# Reading a nanobody interface built around a buried-looking glutamate

A single glutamate on a target helix draws much of this binder's attention. It carries a negative charge, yet greasy side chains crowd around it, so a good partner must satisfy both. The target is a transglutaminase domain-containing protein from Alphaproteobacteria; the binder is a nanobody, a single antibody domain that usually grips its target through three loops, CDR1, CDR2 and CDR3. All the structures and binding changes described here are computer predictions, and no experiment has confirmed them.

Target sequence: MSIVAPSKVELERIAVDVRRFLEGIWPAWHKLRGRPLPDPLSIGTCQTSSLFLATVLQEYGFDARVEQGNDPAQDEGFFNDGRWHGHAWVVCGGWIVDVSADQFGCPPVNIEQENAARYRKGSEDTAFDVAKQQRHRLVNAALSEWSKNS

Starting nanobody: QVQLQESGGGLVQAGGSLRLSCTASGRTDSILRMGWFRQAPGKEREFVATVRFIINRTDYADSVKGRFTISRDNAKNTVYLQMNSLKPEDTAVYYCAARALSPNIVRNEYNYWGQGTQVTVSS

In silico complex, binder last:
Amino acid sequence: MSIVAPSKVELERIAVDVRRFLEGIWPAWHKLRGRPLPDPLSIGTCQTSSLFLATVLQEYGFDARVEQGNDPAQDEGFFNDGRWHGHAWVVCGGWIVDVSADQFGCPPVNIEQENAARYRKGSEDTAFDVAKQQRHRLVNAALSEWSKNS
Amino acid sequence: QVQLQESGGGLVQAGGSLRLSCTASGRTDSILRMGWFRQAPGKEREFVATVRFIINRTDYADSVKGRFTISRDNAKNTVYLQMNSLKPEDTAVYYCAARALSPNIVRNEYNYWGQGTQVTVSS
């Protein structure tokens, strides 16, 4: 079985469906954190939302991966309003696919070429930690719910 | 972690049928897909069939299309491979494989494997 490169249109179709689903899930994720709901709801979800999207895309047969930049002092993450912000997104088939950049004024689904200047990845997270485990548990539960409605 | 146990292998005449089963245990809620691979002596392991859980899609190697059917029983965490119209060329050890979402394995297509079950098709 070979990896197939998706078209931008196909990526957008899947990402729009994923974004709509995530909008229904985000309130529950925020409630588990014991925090007021942010506006927009995508705030604070970028890593978990990106892992969910990448996993869905991988199951469609596309070479999707999560990238992130978490250190603004190293000019990584997402560039907005003259400074860098910690952020995570998906790269697939030469495209950035971001379902949580509306917190920065982007559309709910933002698709750009992989080399877009306002995205800059940092070092990969190589440490196993509790937040990573919980993120995967949340994604697995969300995938189970997704498969019931697909 | 996920453990996989195959069953159903054996000896069968050409033209006959066999049904393989693979039961998953452990962290089964993390499984994204399950499939079958096979390896004949002196040959590389080759893909046979897969079922992708979150998009409800099955795929087959060209050499088995129309003869083999993969299916799943969600309640039993079990995947079946129905093998019909068997040929001597189907003789191999058949391995069940699974991809599960794991914090340390993001891009690995199949990260859990069974021990294999022998299928022998006589002329």

Residues are numbered sequentially along each chain shown, not by an antibody scheme.

The glutamate is the target's Glu59. In the starting model, the binder's Arg33 and Arg99 form salt bridges with it, and the side chain of Arg52 hydrogen-bonds to its backbone. Around it lies a mostly greasy surface. Binder Leu32 rests on target Thr55 and Glu59, Ile54 on Val56, Glu59 and Leu143, Ile55 on Tyr60, and Leu101 on His136, Val139 and Asn140. Towards the edge, binder Arg107 pairs with target Asp63.

Each variant below is compared with the template, the best design so far. At first, that is the starting nanobody.

## 1. Asparagine in place of Glu109

This CDR3 mutation is predicted to impair binding severely, so the template stays as it is. Glu109 makes no steady contact with the target, and with asparagine there the model no longer settles on a trustworthy binding arrangement. The contacts do not explain so large a loss. The change removes a negative charge, but what that charge does in the template is not visible at the interface.

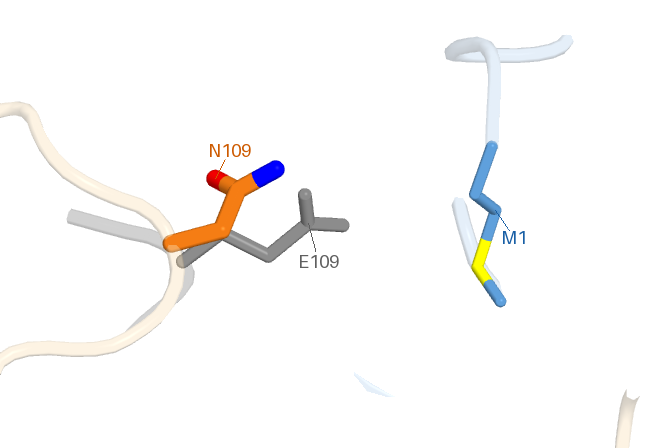
Asparagine in place of Glu109 (orange over gray), laid onto the earlier design's pose, with target Met1 in blue. The close-ups each come from a single predicted structure, whose polar contacts are dashed; the discussion ignores those that don't recur across predictions.

## 2. Arginine in place of Thr50

Binding is expected to be hurt badly by this CDR2 mutation, and the template is kept. Thr50 only grazes target Met1, at the end of the target chain. With arginine, no reliable arrangement emerges. Size and charge may be the problem: arginine is much larger than threonine, and its charge gains little from a greasy methionine.

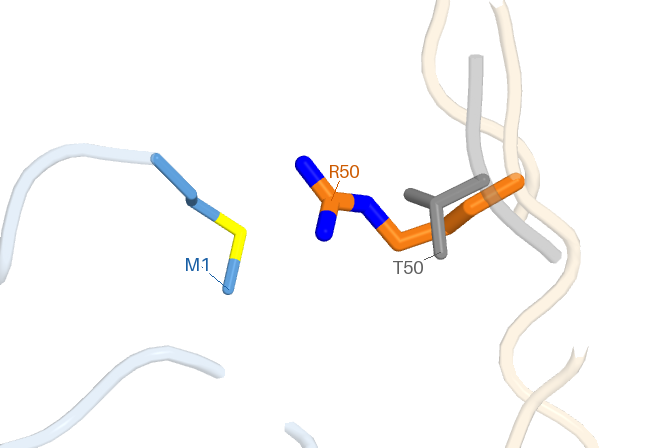
Arginine in place of Thr50, near target Met1.

## 3. Valine in place of Ile55, leucine in place of Asn56

Together, these neighbouring CDR2 mutations are disfavored by the calculation, and neither is carried forward. In the template, Ile55 rests on target Tyr60, while Asn56 lightly touches Ser147 and Ser150. The variant has no dependable pose. Leucine cannot hydrogen-bond through its side chain, which may suit the two serines poorly, but the pair does not show which mutation does the harm.

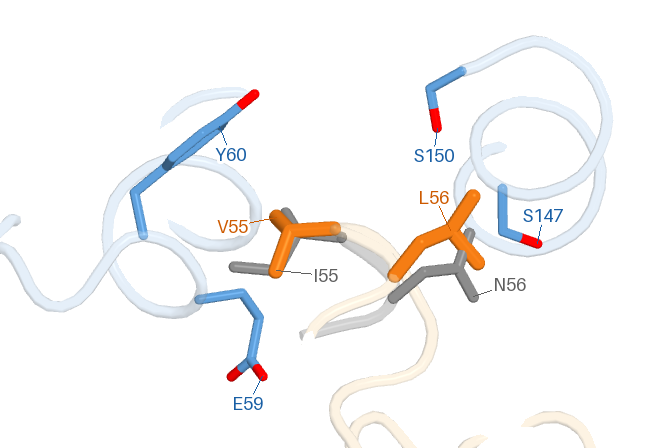
Valine in place of Ile55 and leucine in place of Asn56, with target Glu59, Tyr60, Ser147 and Ser150.

## 4. Leucine in place of Ile55, aspartate in place of Ser102

Computed binding stays about level with this pair, one mutation in CDR2 and one in CDR3, so the template does not change. Leu55 keeps the contact with target Tyr60 and adds Glu59. Asp102, like Ser102, only brushes His136. Elsewhere, Asn108 gains contact with Gln58, while Arg99 and Arg107 lose their salt bridges with Glu59 and Asp63. These gains and losses may roughly cancel.

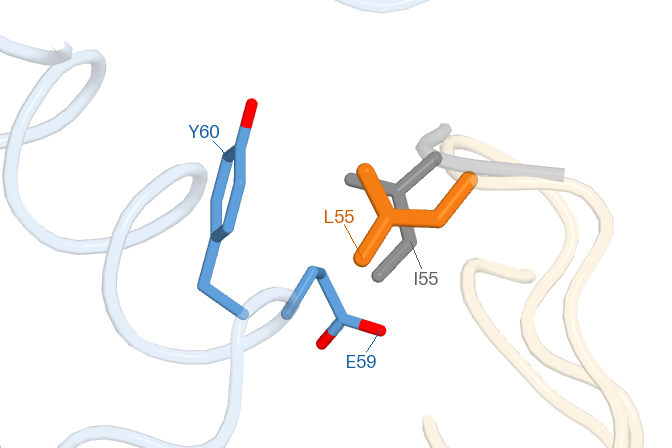
Leucine in place of Ile55, with target Glu59 and Tyr60.

## 5. Alanine in place of Leu32

The modelled interface deteriorates sharply with this CDR1 mutation, and Leu32 remains in the template. Leu32 lies against target Thr55 and Glu59; with alanine, the predicted pose is no longer dependable. The likely reason is size: alanine is too small to fill the space that leucine occupies.

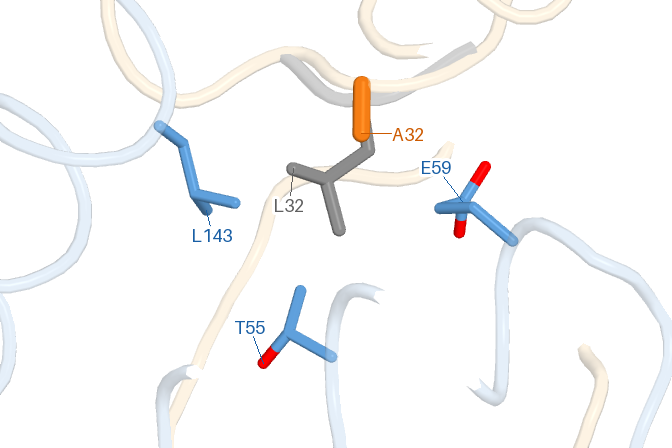
Alanine in place of Leu32, laid onto the earlier design's pose, with target Thr55, Glu59 and Leu143.

## 6. Leucine in place of Ile55, alone

On its own, this mutation is predicted to impair binding severely, and the template keeps Ile55. The contact with target Tyr60 is no longer modelled reliably. Leucine and isoleucine are equally greasy and the same size, and the same leucine held its contacts when paired with Asp102. The contacts therefore do not explain the drop, and leucine's standing here remains uncertain.

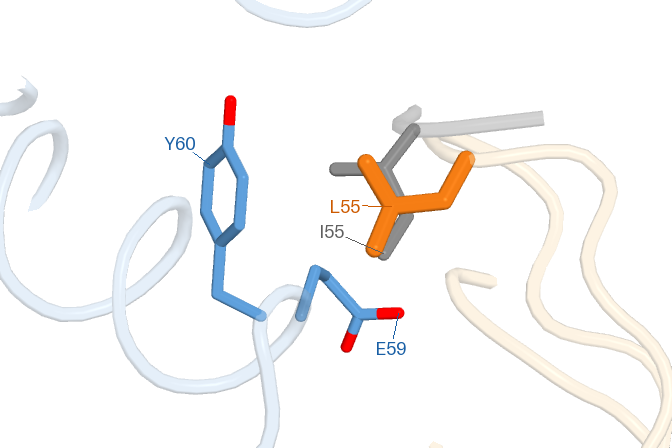
Leucine in place of Ile55 as a single mutation, with target Glu59 and Tyr60.

## 7. Methionine in place of Ser30

Computed binding goes up with this CDR1 mutation, and Met30 enters the template. Ser30 merely grazes target Asn140. Met30 lies against Asn140, Leu143 and Ser144, and its backbone hydrogen-bonds to Asn140. Elsewhere, Arg52 gains a salt bridge with Glu59, the backbone of Leu101 bonds to His136, and Asn108 touches Gln58. A long, greasy side chain probably covers this surface better than a short, polar one.

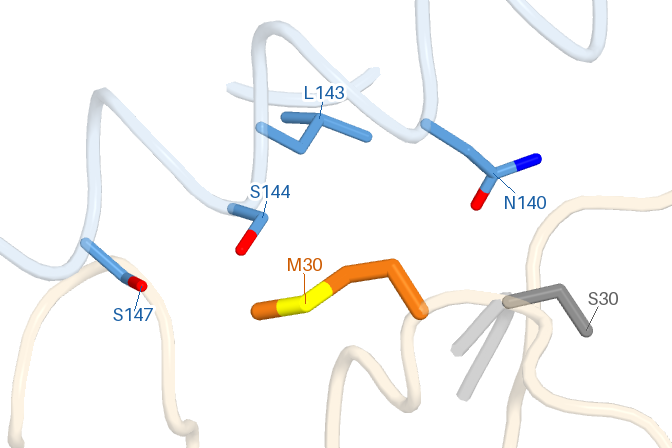
Methionine in place of Ser30, with target Asn140, Leu143, Ser144 and Ser147.

## 8. Isoleucine in place of Leu101, serine in place of Asn108

This CDR3 pair is strongly disfavored by the calculation, and the template keeps both original residues. There, Leu101 rests on target His136 and Val139 and bonds to His136 through its backbone, while Asn108 touches Gln58. Neither replacement has a reliable pose. Isoleucine matches leucine in size but not in shape, and serine is smaller than asparagine; either difference could matter, and the pair cannot separate them.

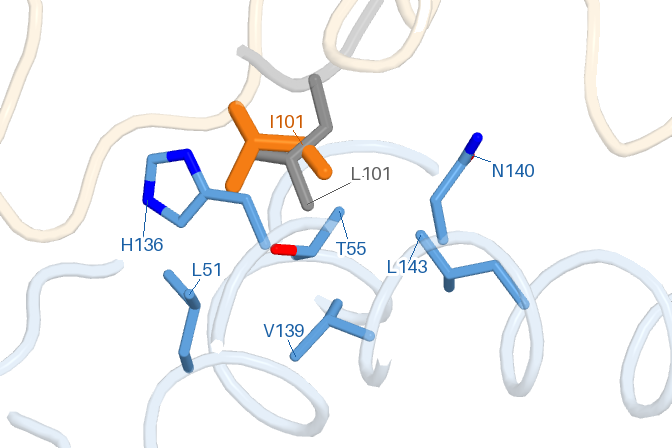
Isoleucine in place of Leu101, with target Leu51, Thr55, His136, Val139, Asn140 and Leu143.

## 9. Lysine in place of Ile55

Lysine here is expected to hurt binding badly, so Ile55 stays. In the current template, Ile55 lies against both Glu59 and Tyr60 of the target. A positive charge near Glu59 might sound attractive, yet no trustworthy pose results. Perhaps whatever lysine gains from the glutamate does not repay the loss of a greasy contact with Tyr60.

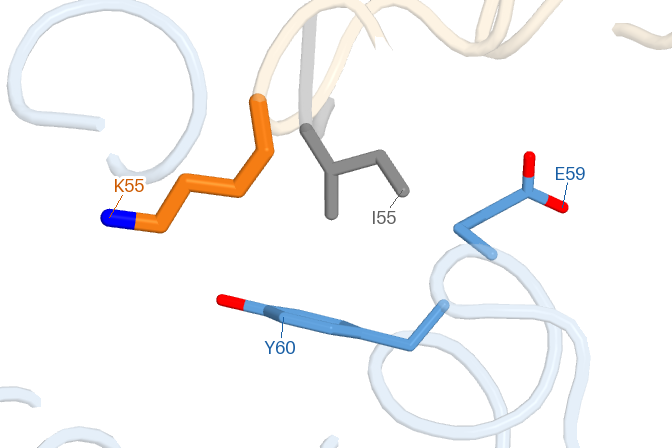
Lysine in place of Ile55, with target Glu59 and Tyr60.

## 10. Glutamine in place of Ile55

The modelled interface deteriorates with glutamine too, though less drastically than with lysine, and the template is unchanged. The binder moves to a different pose, in which Gln55 rests on target Phe21 instead of Glu59 and Tyr60. Glutamine is polar without being charged, which suggests that the original spot favors a greasy side chain.

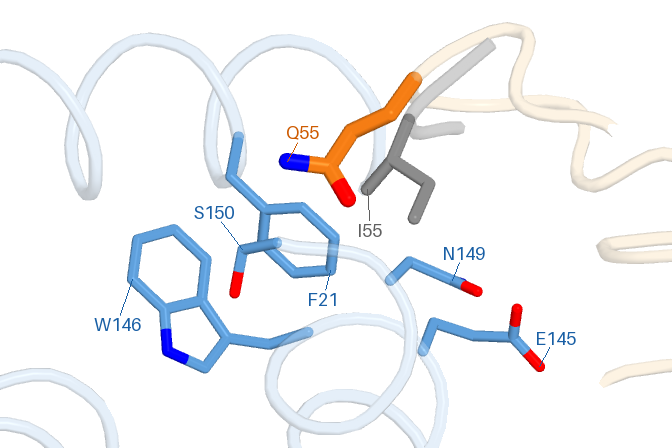
Glutamine in place of Ile55, with the old binder laid onto the new pose and target Phe21, Glu145, Trp146, Asn149 and Ser150.

## 11. Valine in place of Ile55, phenylalanine in place of Leu101

This combination is predicted to improve binding, and both mutations join the template. Val55 keeps the contacts with target Glu59 and Tyr60. Phe101 gives up the backbone bond to His136 but reaches across Leu51, Thr55, His136, Val139, Asn140 and Leu143. Nearby, Ile54 gains Trp146, and the side chains of Asn56 and Arg57 bond to the backbones of Ser150 and Tyr60. In exchange, Arg99 loses its bonds to Gln58 and Glu59, and Met30 its contact with Asn140. The broad aromatic ring probably helps, although the pair does not isolate it.

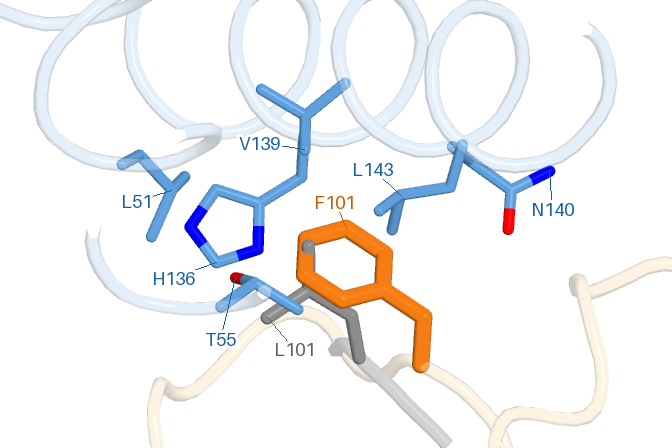
Phenylalanine in place of Leu101, with target Leu51, Thr55, His136, Val139, Asn140 and Leu143.

## 12. Isoleucine in place of Val55, leucine in place of Arg57

Computed binding goes down steeply with these two CDR2 mutations, and the template keeps Val55 and Arg57. Ile55 still touches target Glu59 and Tyr60. Leu57, however, makes no steady contact, whereas the Arg57 side chain hydrogen-bonds to the backbone of Tyr60. Arg52 gains a bond to the backbone of Glu59, evidently not enough to compensate. Leucine's inability to replace the lost hydrogen bond is the likelier cause, though the pair leaves this unproven.

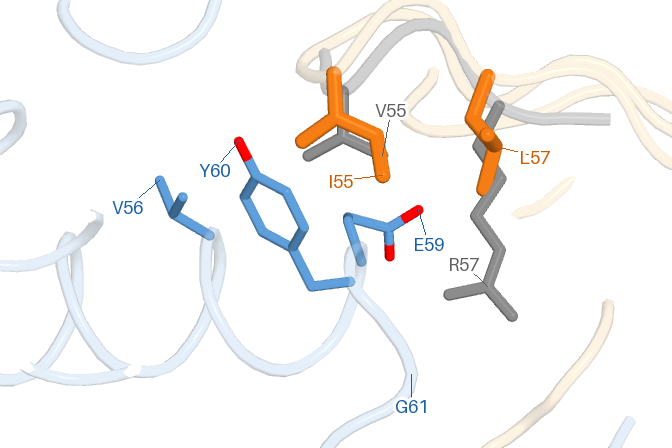
Isoleucine in place of Val55 and leucine in place of Arg57, with target Val56, Glu59, Tyr60 and Gly61.

## 13. Isoleucine in place of Val55, proline in place of Val106

The calculation sees practically no difference for this pair, and the template stands. Ile55 again touches target Glu59 and Tyr60, just as Val55 does. In CDR3, Val106 only skims Gln58, and Pro106 has no steady contact, so there is little to lose. Valine and isoleucine are both greasy and similar in size, which may make them interchangeable here.

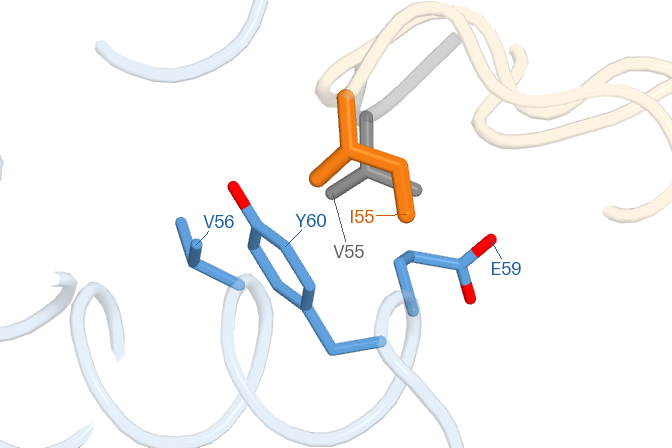
Isoleucine in place of Val55, with target Val56, Glu59 and Tyr60.

## 14. Tyrosine in place of Arg52

This CDR2 mutation is favored by the calculation, and Tyr52 enters the template. It trades Arg52's salt bridge with target Glu59 for a packing contact with the same residue. The Arg57 side chain now bonds to the backbone of Glu59, while Asn56 loses its bond to Ser150. A plausible reading is that Arg33 already answers the glutamate's charge, leaving room for an aromatic ring beside it.

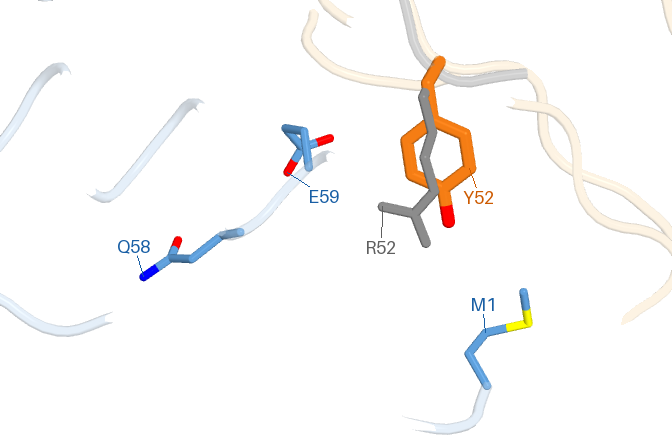
Tyrosine in place of Arg52, with target Met1, Gln58 and Glu59.

## 15. Asparagine in place of the binder's Asp59, tyrosine in place of Pro103

Predicted binding is essentially unchanged by this pair, so neither mutation is adopted. The binder's Asp59, in CDR2, scarcely meets target Met1, and Asn59 has no steady contact. In CDR3, Pro103 rests on His136, whereas Tyr103 turns to Leu51 and Lys132. One modest set of contacts seems to replace another.

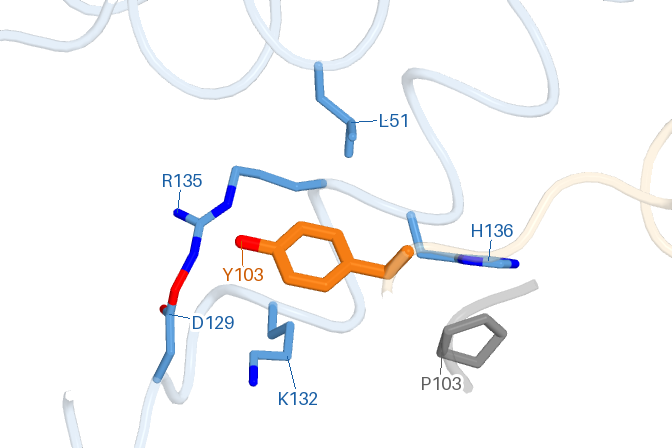
Tyrosine in place of Pro103, with the old binder laid onto the new pose and target Leu51, Asp129, Lys132, Arg135 and His136.

## The best design

The overall best is the template after variant 14. It carries Met30, Tyr52, Val55 and Phe101, and its predicted binding is far better than the starting nanobody's, with a confidently modelled interface.

Final nanobody: QVQLQESGGGLVQAGGSLRLSCTASGRTDMILRMGWFRQAPGKEREFVATVYFIVNRTDYADSVKGRFTISRDNAKNTVYLQMNSLKPEDTAVYYCAARAFSPNIVRNEYNYWGQGTQVTVSS

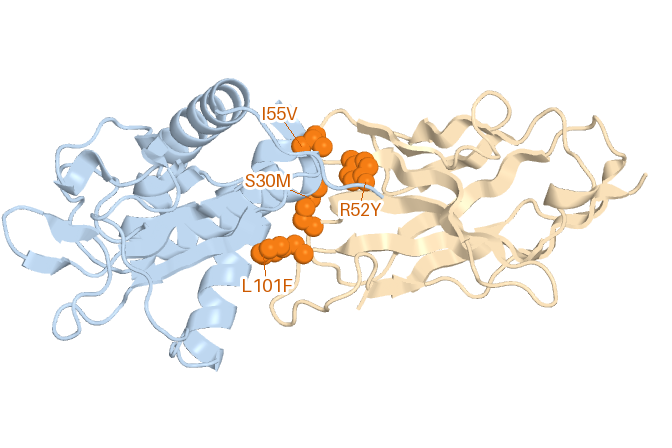
The whole final complex, with the target pale blue, the binder pale orange and the side chains that differ from the start shown as orange spheres.

## What this target wants from a binder

The predictions favor one well-placed positive charge for target Glu59, surrounded by greasy and aromatic side chains. Arg33 supplies that charge in the final model, though no variant tests it. Leu32 should stay large enough to cover Thr55 and Glu59, since alanine is strongly disfavored.

Position 30 favors a long, greasy side chain over serine, to cover Leu143 and Ser144. Position 101 appears to favor phenylalanine, which spans the patch from Leu51 to Leu143, but that gain came together with Val55. At position 52, tyrosine beside Glu59 is favored over arginine.

Position 55 faces Glu59 and Tyr60 and wants a greasy side chain. Valine and isoleucine both look acceptable, leucine gives conflicting results, and lysine and glutamine are best avoided. Arg57 is probably worth keeping for its hydrogen bond to the target backbone.

Finally, a residue with little contact is not automatically free to change: mutations at Thr50 and Glu109 are both predicted to be costly. By contrast, the changes tried at 103 and 106 made little difference, though each was tested only alongside another mutation.